The target is a DUF4920 domain-containing protein from a Xanthomonadales bacterium.

Target sequence: MFGAMLLEEGTPLSLGELVENNDKYQDEEVLLATRIAKVCQKKGCFFVAQEGANTARVTFKDYGFFIPTDSGGKDVVLLGTFSRKSVSKEEAEHYAADLGETAPANPEQFEYSIVASAVKIPRG

Starting binder: GIRVEVEGDDDNWILRISFEDEGEDITVIIDAEDGEPVPQVIVEDGDFYIYHPLDSDKIKVESPEDFLESEEFEEFLEEVLREVRRIRRAFRRQ

The two are predicted to dock like this:
């Protein structure tokens, strides 16, 4: 029942709260309200959630999840398992390519990651 | 009642299974590319959810017809329902 206890009030976290308290939420399932900033150009492989300067890469277990590639800009609520994890230069280059972007010259050593179980995406 | 729709060919097919649970319409979409079925669940409640059942190993069949006739089909739907209900509870407690 830990998940139920953590979500008793049912208020989604913001990405800012999640990042500020990332040690607390490491490997925990969270309910997050956020905004989709970028969607992988391949059908549904991941998206980038963003709030100001804070970002997180949202993926799905087994890559079985597809969101519309034109979902950028939508506010969503998602349920997923959060982690802060290391990113190699090779991984950073791969992610940038999947977004149709050039990898940064000095990629960050860490990123925030969410493996989502569900995303509630508004239709309009 | 369960409604089933199949389209595509032997190597690239889509199976849609639609049913109602707790007043919500649920559509399970199993999208196979080169015989690699990937389940996706959509719950319709004014918005739509995209959700992936955890146990995709149970749909390793070459055709939708074989899967629909299999003993694993009913077990798969029960697992989908368990996960959908868990997710509903997580969203509704807000």
């Amino acid at each position: 029942m830990f998940g139920a206890m953590l979500l008793e009030e049912g208020t989604p976290l913001s990405l800012g709260e999640l990042v500020e308290n990332n040690d607390k939420y490491q490997d925990e399932e969270v309910l997050l309200a956020t905004r989709i900033a970028k969607v992988c150009q391949k059908k549904g492989c991941f998206f980038v959630a963003q709030e100001g300067a804070n970002t997180a890469r949202v993926t799905f277990k087994d890559y079985g999840f597809f969101i519309p590639t034109d979902s950028g800009g939508k506010d969503v609520v998602l349920l997923g398992t959060f982690s802060r994890k290391s990113v190699s230069k090779e991984e950073a280059e791969h992610y940038a390519a999947d977004l149709g972007e050039t990898a940064p010259a000095n990629p960050e050593q860490f990123e925030y990651s969410i493996v989502a179980s569900a995303v509630k995406i508004p239709r309009g | 009642g369960i409604r089933v729709e199949v389209e595509g060919d032997d190597d690239n097919w889509i199976l849609r299974i639609s049913f109602e649970d707790e007043g919500e319409d649920i559509t399970v979409i199993i999208d196979a590319e080169d015989g690699e079925p990937v389940p996706q669940v959509i719950v319709e409640d004014g918005d739509f959810y995209i959700y992936h059942p955890l146990d995709s190993d149970k749909i390793k069949v070459e055709s939708p017809e074989d899967f629909l006739e299999s003993e694993e089909f009913e077990e798969f739907l029960e697992e989908v329902l368990r996960e959908v209900r868990r997710i509903r509870r997580a969203f509704r407690r807000q």

Nothing here was measured: every structure and every effect on binding is a model's prediction.

## Mutant 1

Does the E44Q/I50W mutant lose affinity for the target? Yes, affinity is predicted to fall. The binder's Glu44 forms a salt bridge with target Arg123, which neutral glutamine cannot keep. Binder Ile50, in the fifth strand, rests against target Phe65 and Ile67 and makes a backbone hydrogen bond with Val119. Tryptophan loses that bond and only grazes the surface, perhaps because it is too bulky. Either edit could be responsible.

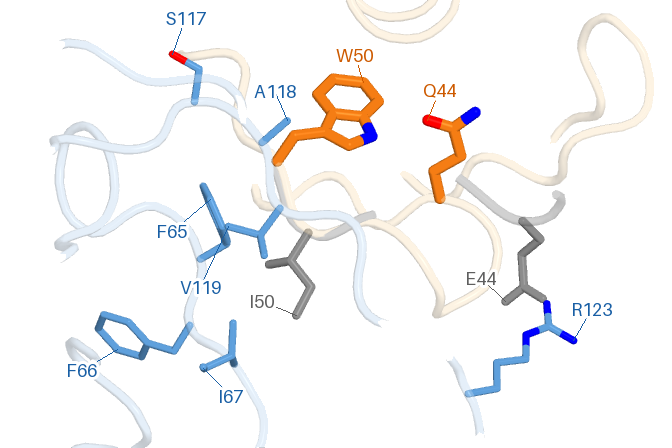
I50W and E44Q near target Phe65, Ile67, Val119 and Arg123, with old side chains in gray, new ones in orange and target residues in blue. These views use one predicted model apiece and draw its polar contacts as dashes; some don't hold up in repeat predictions, and the text doesn't count them.

## Mutant 2

Is binding preserved with E44N and L54E? No, the model expects it to drop. The salt bridge to target Arg123 disappears again. In a binder loop, Glu54 pairs with target Lys61, where leucine only brushed Asp62. The binder also shifts, bringing its Tyr49 against target Phe65, Val119 and Ile121, but the new contacts apparently do not compensate.

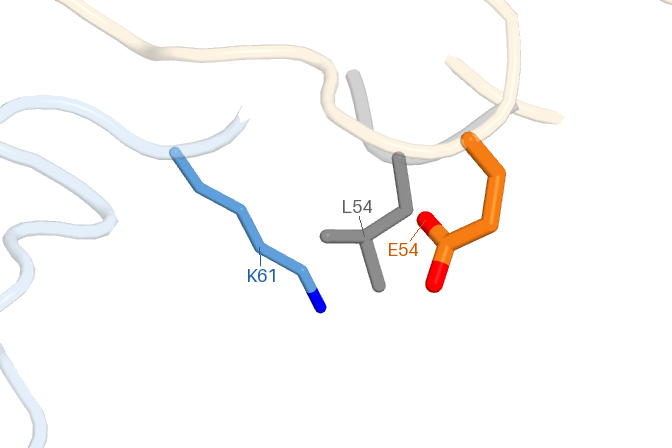
L54E beside target Lys61.

## Mutant 3

Is the G1S/F48Y mutant a weaker or stronger partner? Far weaker, by prediction, and the model cannot place it reliably. The binder's Gly1 has no lasting contact, whereas its Phe48 lies against target Pro68 and Ile121 and pairs with the Ile121 backbone. That makes F48Y the likelier cause, though this mutant cannot separate the edits.

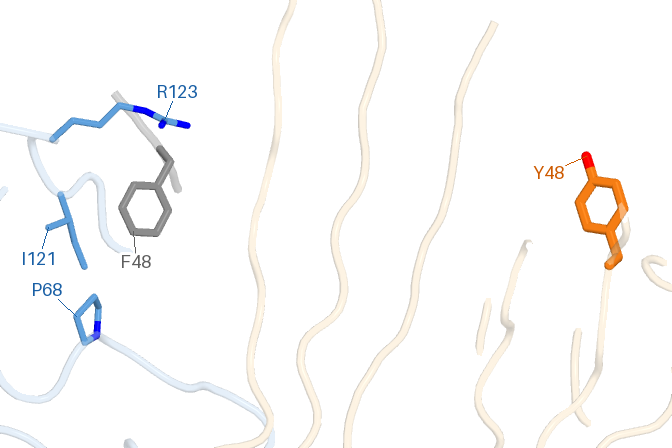
F48Y laid onto the earlier design's pose, with target Pro68, Ile121 and Arg123.

## Mutant 4

Do I50V and L54K cost affinity? Yes, a loss is predicted, and the binding mode becomes uncertain. Valine is a carbon shorter than isoleucine and may fill the space by target Phe65 and Ile67 less well. Lysine at binder position 54 could also be repelled by target Lys61.

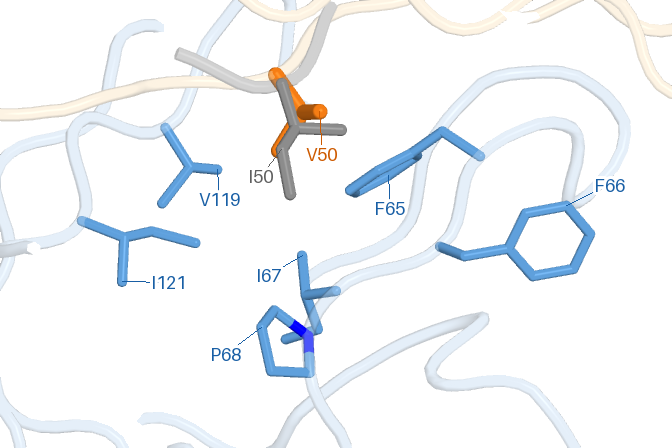
I50V among target Phe65, Ile67, Val119 and Ile121.

## Mutant 5

Does binding survive L54R and R93M? No, computed binding falls sharply, with no dependable placement. Both original residues are peripheral: binder Leu54 skims target Asp62, and binder Arg93, in the second helix, skims Glu9 and Gly10. Such light contacts do not explain so large a loss.

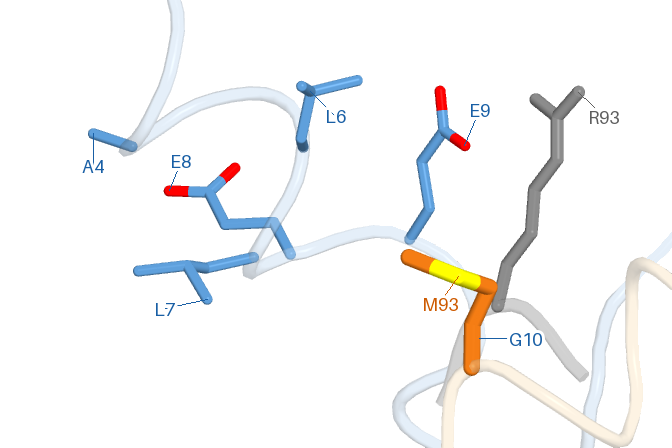
R93M near target Glu9 and Gly10.

## Mutant 6

Do D47E and L54D make a weaker or stronger partner? Much weaker, the model suggests, and it settles on no clear arrangement. Binder Asp47 forms a salt bridge with target Lys120, and glutamate keeps the charge but lengthens the reach. Asp54 may put like charge near target Asp62. Every charged replacement of Leu54 has now accompanied a loss, though always alongside another edit.

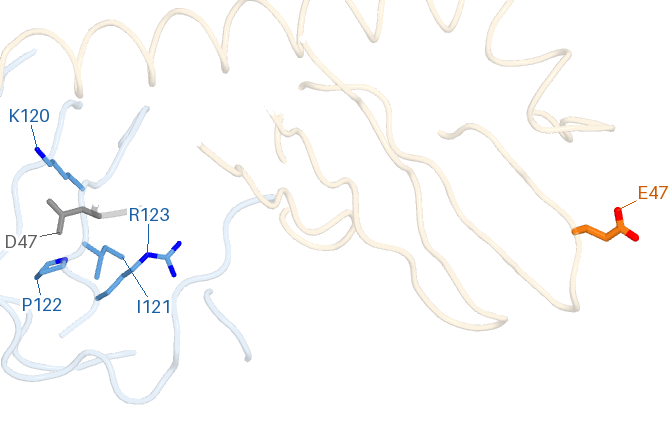
D47E laid onto the earlier design's pose, with target Lys120 and Arg123.

## Mutant 7

Does F48Y alone lose affinity? Yes, the predicted loss is large, and the binder again has no reliable position. This edit is therefore enough to account for mutant 3. In the starting arrangement, the added hydroxyl probably fits poorly against the nonpolar target residues Pro68 and Ile121.

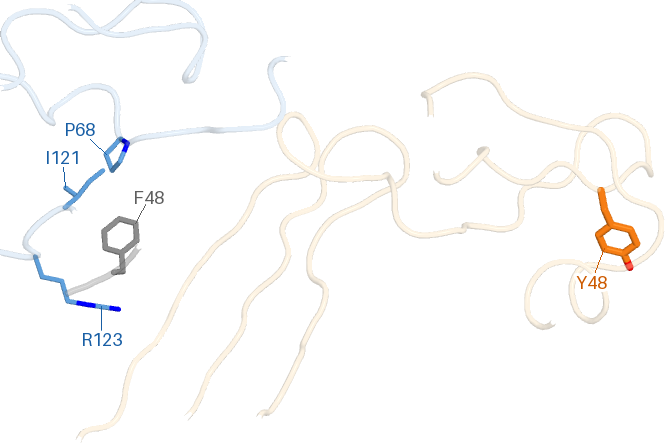
F48Y alone, laid onto the earlier design's pose, with target Pro68, Ile121 and Arg123.

## Mutant 8

Is binding preserved with I87E? No, it is predicted to fall steeply, leaving no trustworthy complex. Ile87, in the binder's second helix, lies against target Ala118. Glutamate would put a charge at this hydrophobic contact, and shedding its water is probably costly.

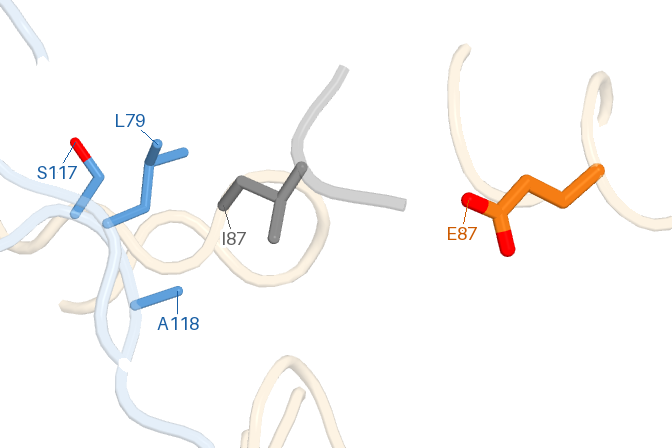
I87E laid onto the earlier design's pose, with target Leu79, Ser117 and Ala118.

## Mutant 9

Is the F48Y/Y49N mutant a weaker or stronger partner? Stronger, the model predicts. Binder Tyr48 now lies along target Lys120, Ile121 and Pro122, with a backbone hydrogen bond to Arg123. Binder Tyr49 used to rest on Lys120; Asn49 instead takes over the backbone pairing with Ile121 and hydrogen-bonds to Arg123. Binder Tyr51 also reaches target Ile67.

The strand appears to have slid by one residue, which would give Tyr48 different surroundings from those in mutant 7. Y49N rescues F48Y, although it is never tried alone. This mutant becomes the working design.

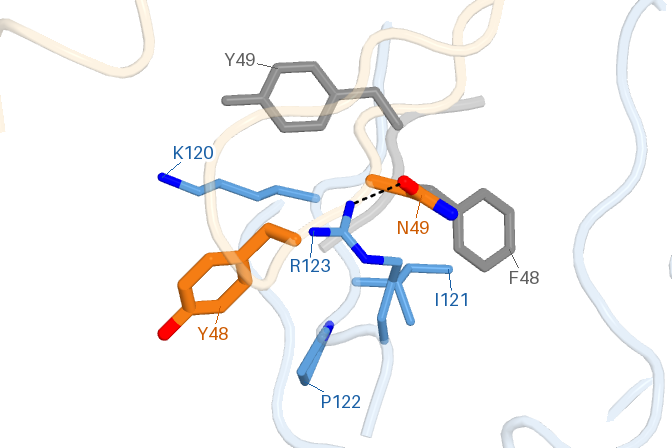
F48Y and Y49N with target Lys120, Ile121, Pro122 and Arg123, the earlier binder laid onto this mutant's pose.

## Mutant 10

Does R93Q give up affinity? No, predicted affinity is preserved. Binder Arg93 only brushes target Glu9, and glutamine similarly brushes Glu9 and Gly10, so the positive charge seems dispensable. The edit is not carried forward.

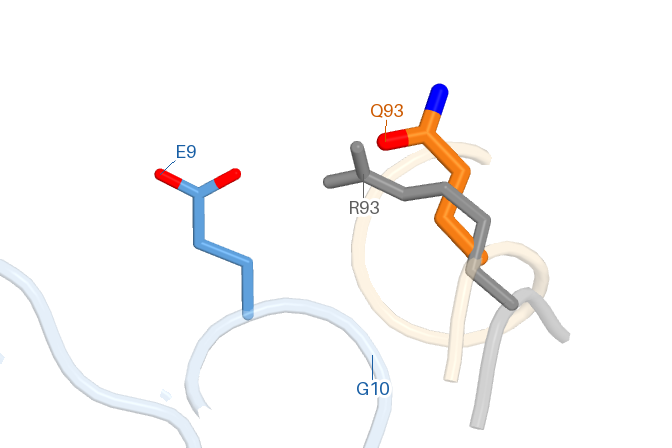
R93Q beside target Glu9 and Gly10.

## Mutant 11

Is binding maintained with S56W? Yes, it is essentially unchanged in the model. Ser56, in a binder loop, just reaches target Asp62, and tryptophan finds no lasting partner. A large ring seems to add nothing without a surface to cover, and the working design keeps serine.

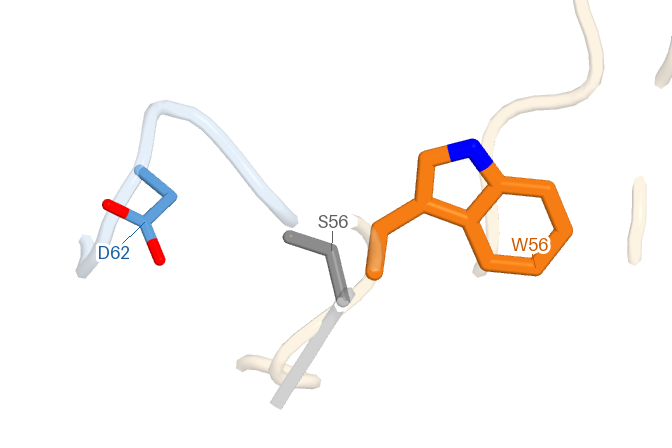
S56W with target Asp62.

## Mutant 12

Do S56K and R93K weaken or strengthen binding? Apparently neither, by prediction. Binder Lys56 grazes target Asp62 without forming a salt bridge, and binder Lys93 loses the faint contact with Glu9. Both positions look tolerant, and neither edit is kept.

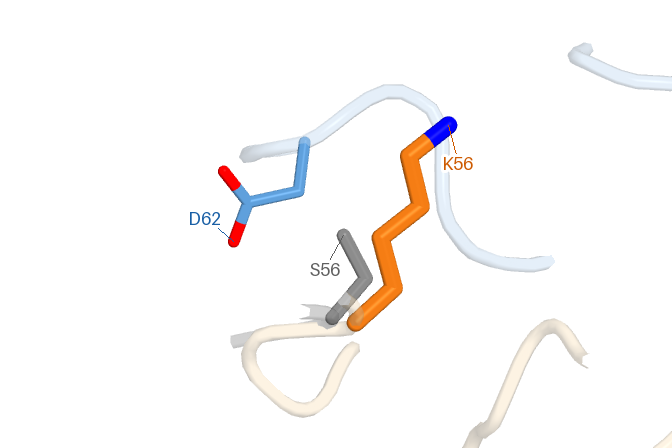
S56K with target Asp62.

## Mutant 13

Does the V38H/Y51W mutant lose affinity? Yes, according to the model. Binder Val38 sits in a loop against target Gly64 and Phe66, while histidine only skims Tyr63 and Gly64. Binder Trp51 retains tyrosine's contacts with target Pro68, Ile121 and the Val119 backbone, but loses Ile67. Binder Gln40 also loses its hydrogen bond to the Phe66 backbone. Either larger side chain may fit this patch poorly.

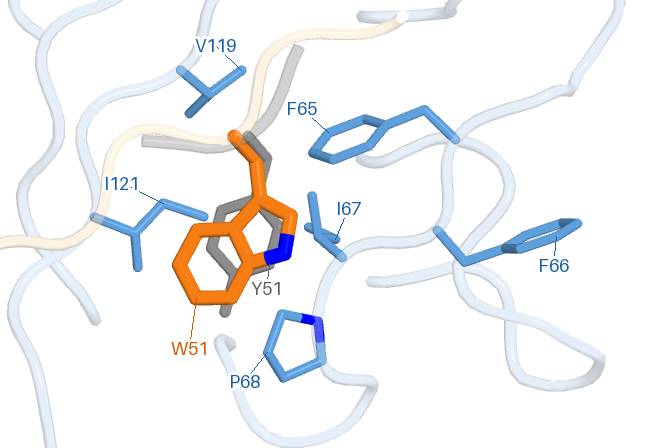
Y51W among target Ile67, Pro68, Val119 and Ile121.

## Mutant 14

Is binding preserved with A90I? Preserved and improved, the model predicts. In the binder's second helix, both alanine and isoleucine make only light contact with target Leu31 and Leu79. The larger hydrophobic side chain may suit these leucines, but the local contacts do not clearly explain the gain.

Elsewhere, binder Glu44 regains its salt bridge with target Arg123 and binder His52 hydrogen-bonds to the Ser117 backbone, while contacts with target Phe66 are lost. A90I joins the working design.

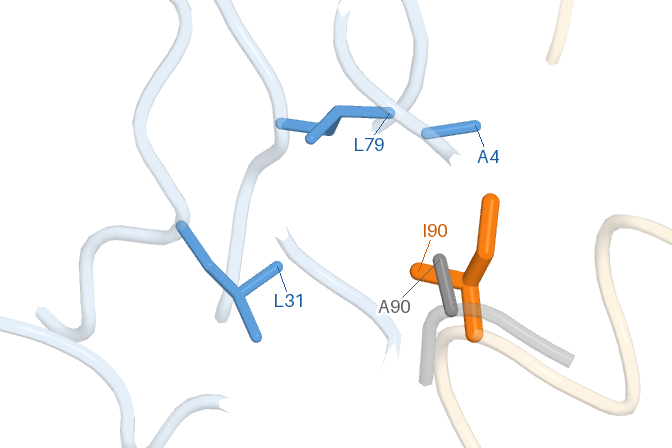
A90I near target Leu31 and Leu79.

## Mutant 15

Does Y51H make a weaker or stronger partner? Weaker, it appears from the model. Binder Tyr51 covers target Phe65, Ile67, Pro68 and Ile121. Histidine keeps the backbone pairing with Val119 and adds a hydrogen bond to the Phe66 backbone, but gives up that hydrophobic packing. A smaller, more polar ring seems a poor trade here.

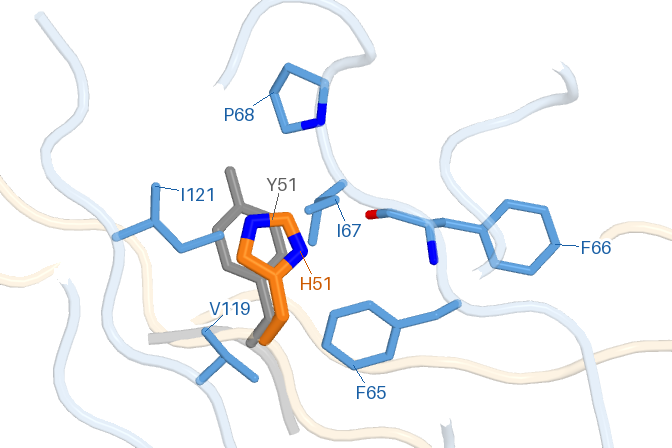
Y51H among target Phe65, Phe66, Ile67, Pro68 and Ile121.

## Mutant 16

Do V38T and N49D cost affinity? No, computed affinity holds about level. Binder Thr38 touches target Gly64 as the similarly shaped valine does. Binder Asp49 keeps the Ile121 backbone pairing and forms a salt bridge with target Arg123, but binder Glu44 loses its own. One bridge may simply replace the other. Neither edit is carried forward.

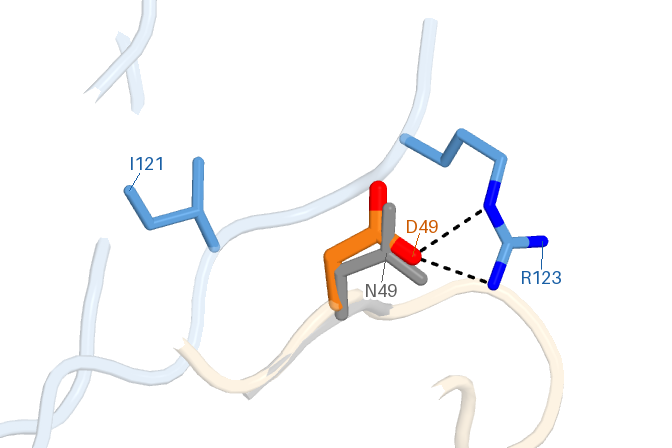
N49D with target Ile121 and Arg123.

## Mutant 17

Is binding preserved with D47E and Y48F? No, a reduction is predicted. Both binder residues keep their backbone bonds to target Arg123, and Phe48 touches Lys120, Ile121 and Pro122 as tyrosine does, so the local contacts offer no explanation. Farther away, the binder loses its Glu44 salt bridge and His52 hydrogen bond, but so does mutant 16, with no net cost.

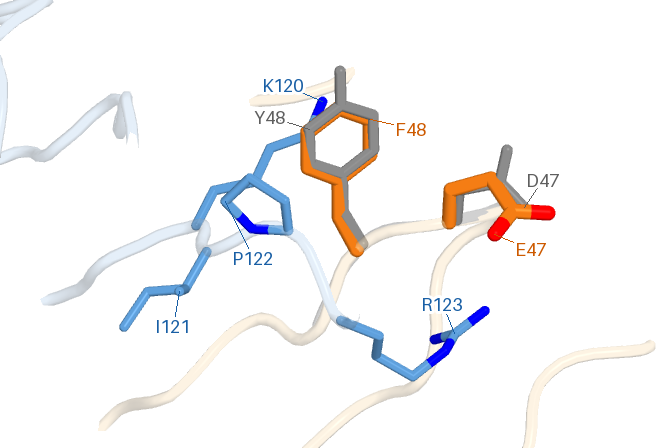
Y48F and D47E along target Lys120, Ile121, Pro122 and Arg123.

## Mutant 18

Is the H52V/E83F mutant a weaker or stronger partner? Far weaker, by prediction. Valine cannot reproduce the hydrogen bond from binder His52 to the target's Ser117 backbone, and it only brushes Ser117 and Ala118. Binder position 83, in the second helix, has no lasting target contact with either residue. Binder Asp55 also approaches the like-charged target Asp62, and binder Tyr51 loses Ile67. The blame cannot be pinned on one edit.

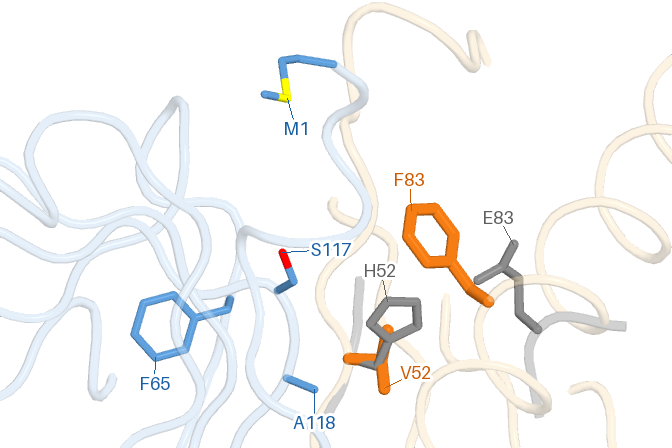
H52V and E83F with target Phe65, Ser117 and Ala118.

## Mutant 19

Does the H52T/P53Y mutant lose affinity? No, it is predicted to gain affinity. Threonine is shaped like valine but carries a hydroxyl, and binder Thr52 keeps the hydrogen bond to the target's Ser117 backbone while nestling against Ala118. Binder Pro53 touches target Gly64, Phe65 and Ser117. Tyrosine leaves Ser117, keeps Gly64 and Phe65, and extends to Lys61 and Asp62, hydrogen-bonding to the latter. Both edits plausibly contribute, and both are kept.

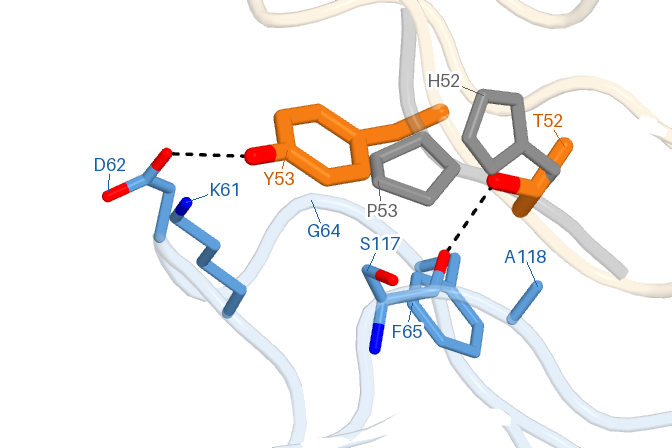
P53Y and H52T with target Lys61, Asp62, Phe65, Ser117 and Ala118.

## The final design

The best design overall is mutant 19, which carries F48Y, Y49N, H52T, P53Y and A90I. Its interface is modelled with confidence, and it is predicted to bind far better than the starting binder.

Final binder: GIRVEVEGDDDNWILRISFEDEGEDITVIIDAEDGEPVPQVIVEDGDYNIYTYLDSDKIKVESPEDFLESEEFEEFLEEVLREVRRIRRIFRRQ

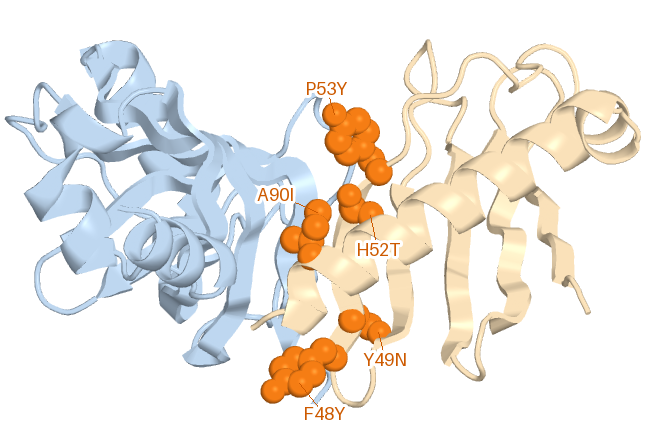
The whole final complex, with the target in pale blue, the binder in pale orange and side chains that differ from the start as orange spheres.

## What the target wants

The predictions favor a binder strand paired with the target's edge from Ser117 to Arg123, with backbone bonds from binder positions 47 to 49 and 51. Along it they favor Tyr48 against target Lys120 and Pro122, a small polar Asn or Asp at 49 facing Arg123, and Tyr51 over the hydrophobic Phe65, Pro68 and Ile121. Position 52 appears to need a hydrogen bond to the Ser117 backbone or at least a polar side chain, and tyrosine at 53 reaches the loop around Asp62.

Around the strand, the favored design has acidic Glu44 and Asp45 opposite target Arg123 and Lys120. Its helix sets hydrophobic Ile90 and Phe91 against the target patch containing Leu31, Val77 and Leu79. Binder positions 56 and 93 seem to matter little.

The predictions argue against glutamate at binder position 87, histidine at 51, and tyrosine at 48 while 49 is still tyrosine. Evidence from paired edits is less certain, but it also discourages charge at 54, glutamate at 47, valine at 52, tryptophan at 50 or 51, and removing the charge at 44.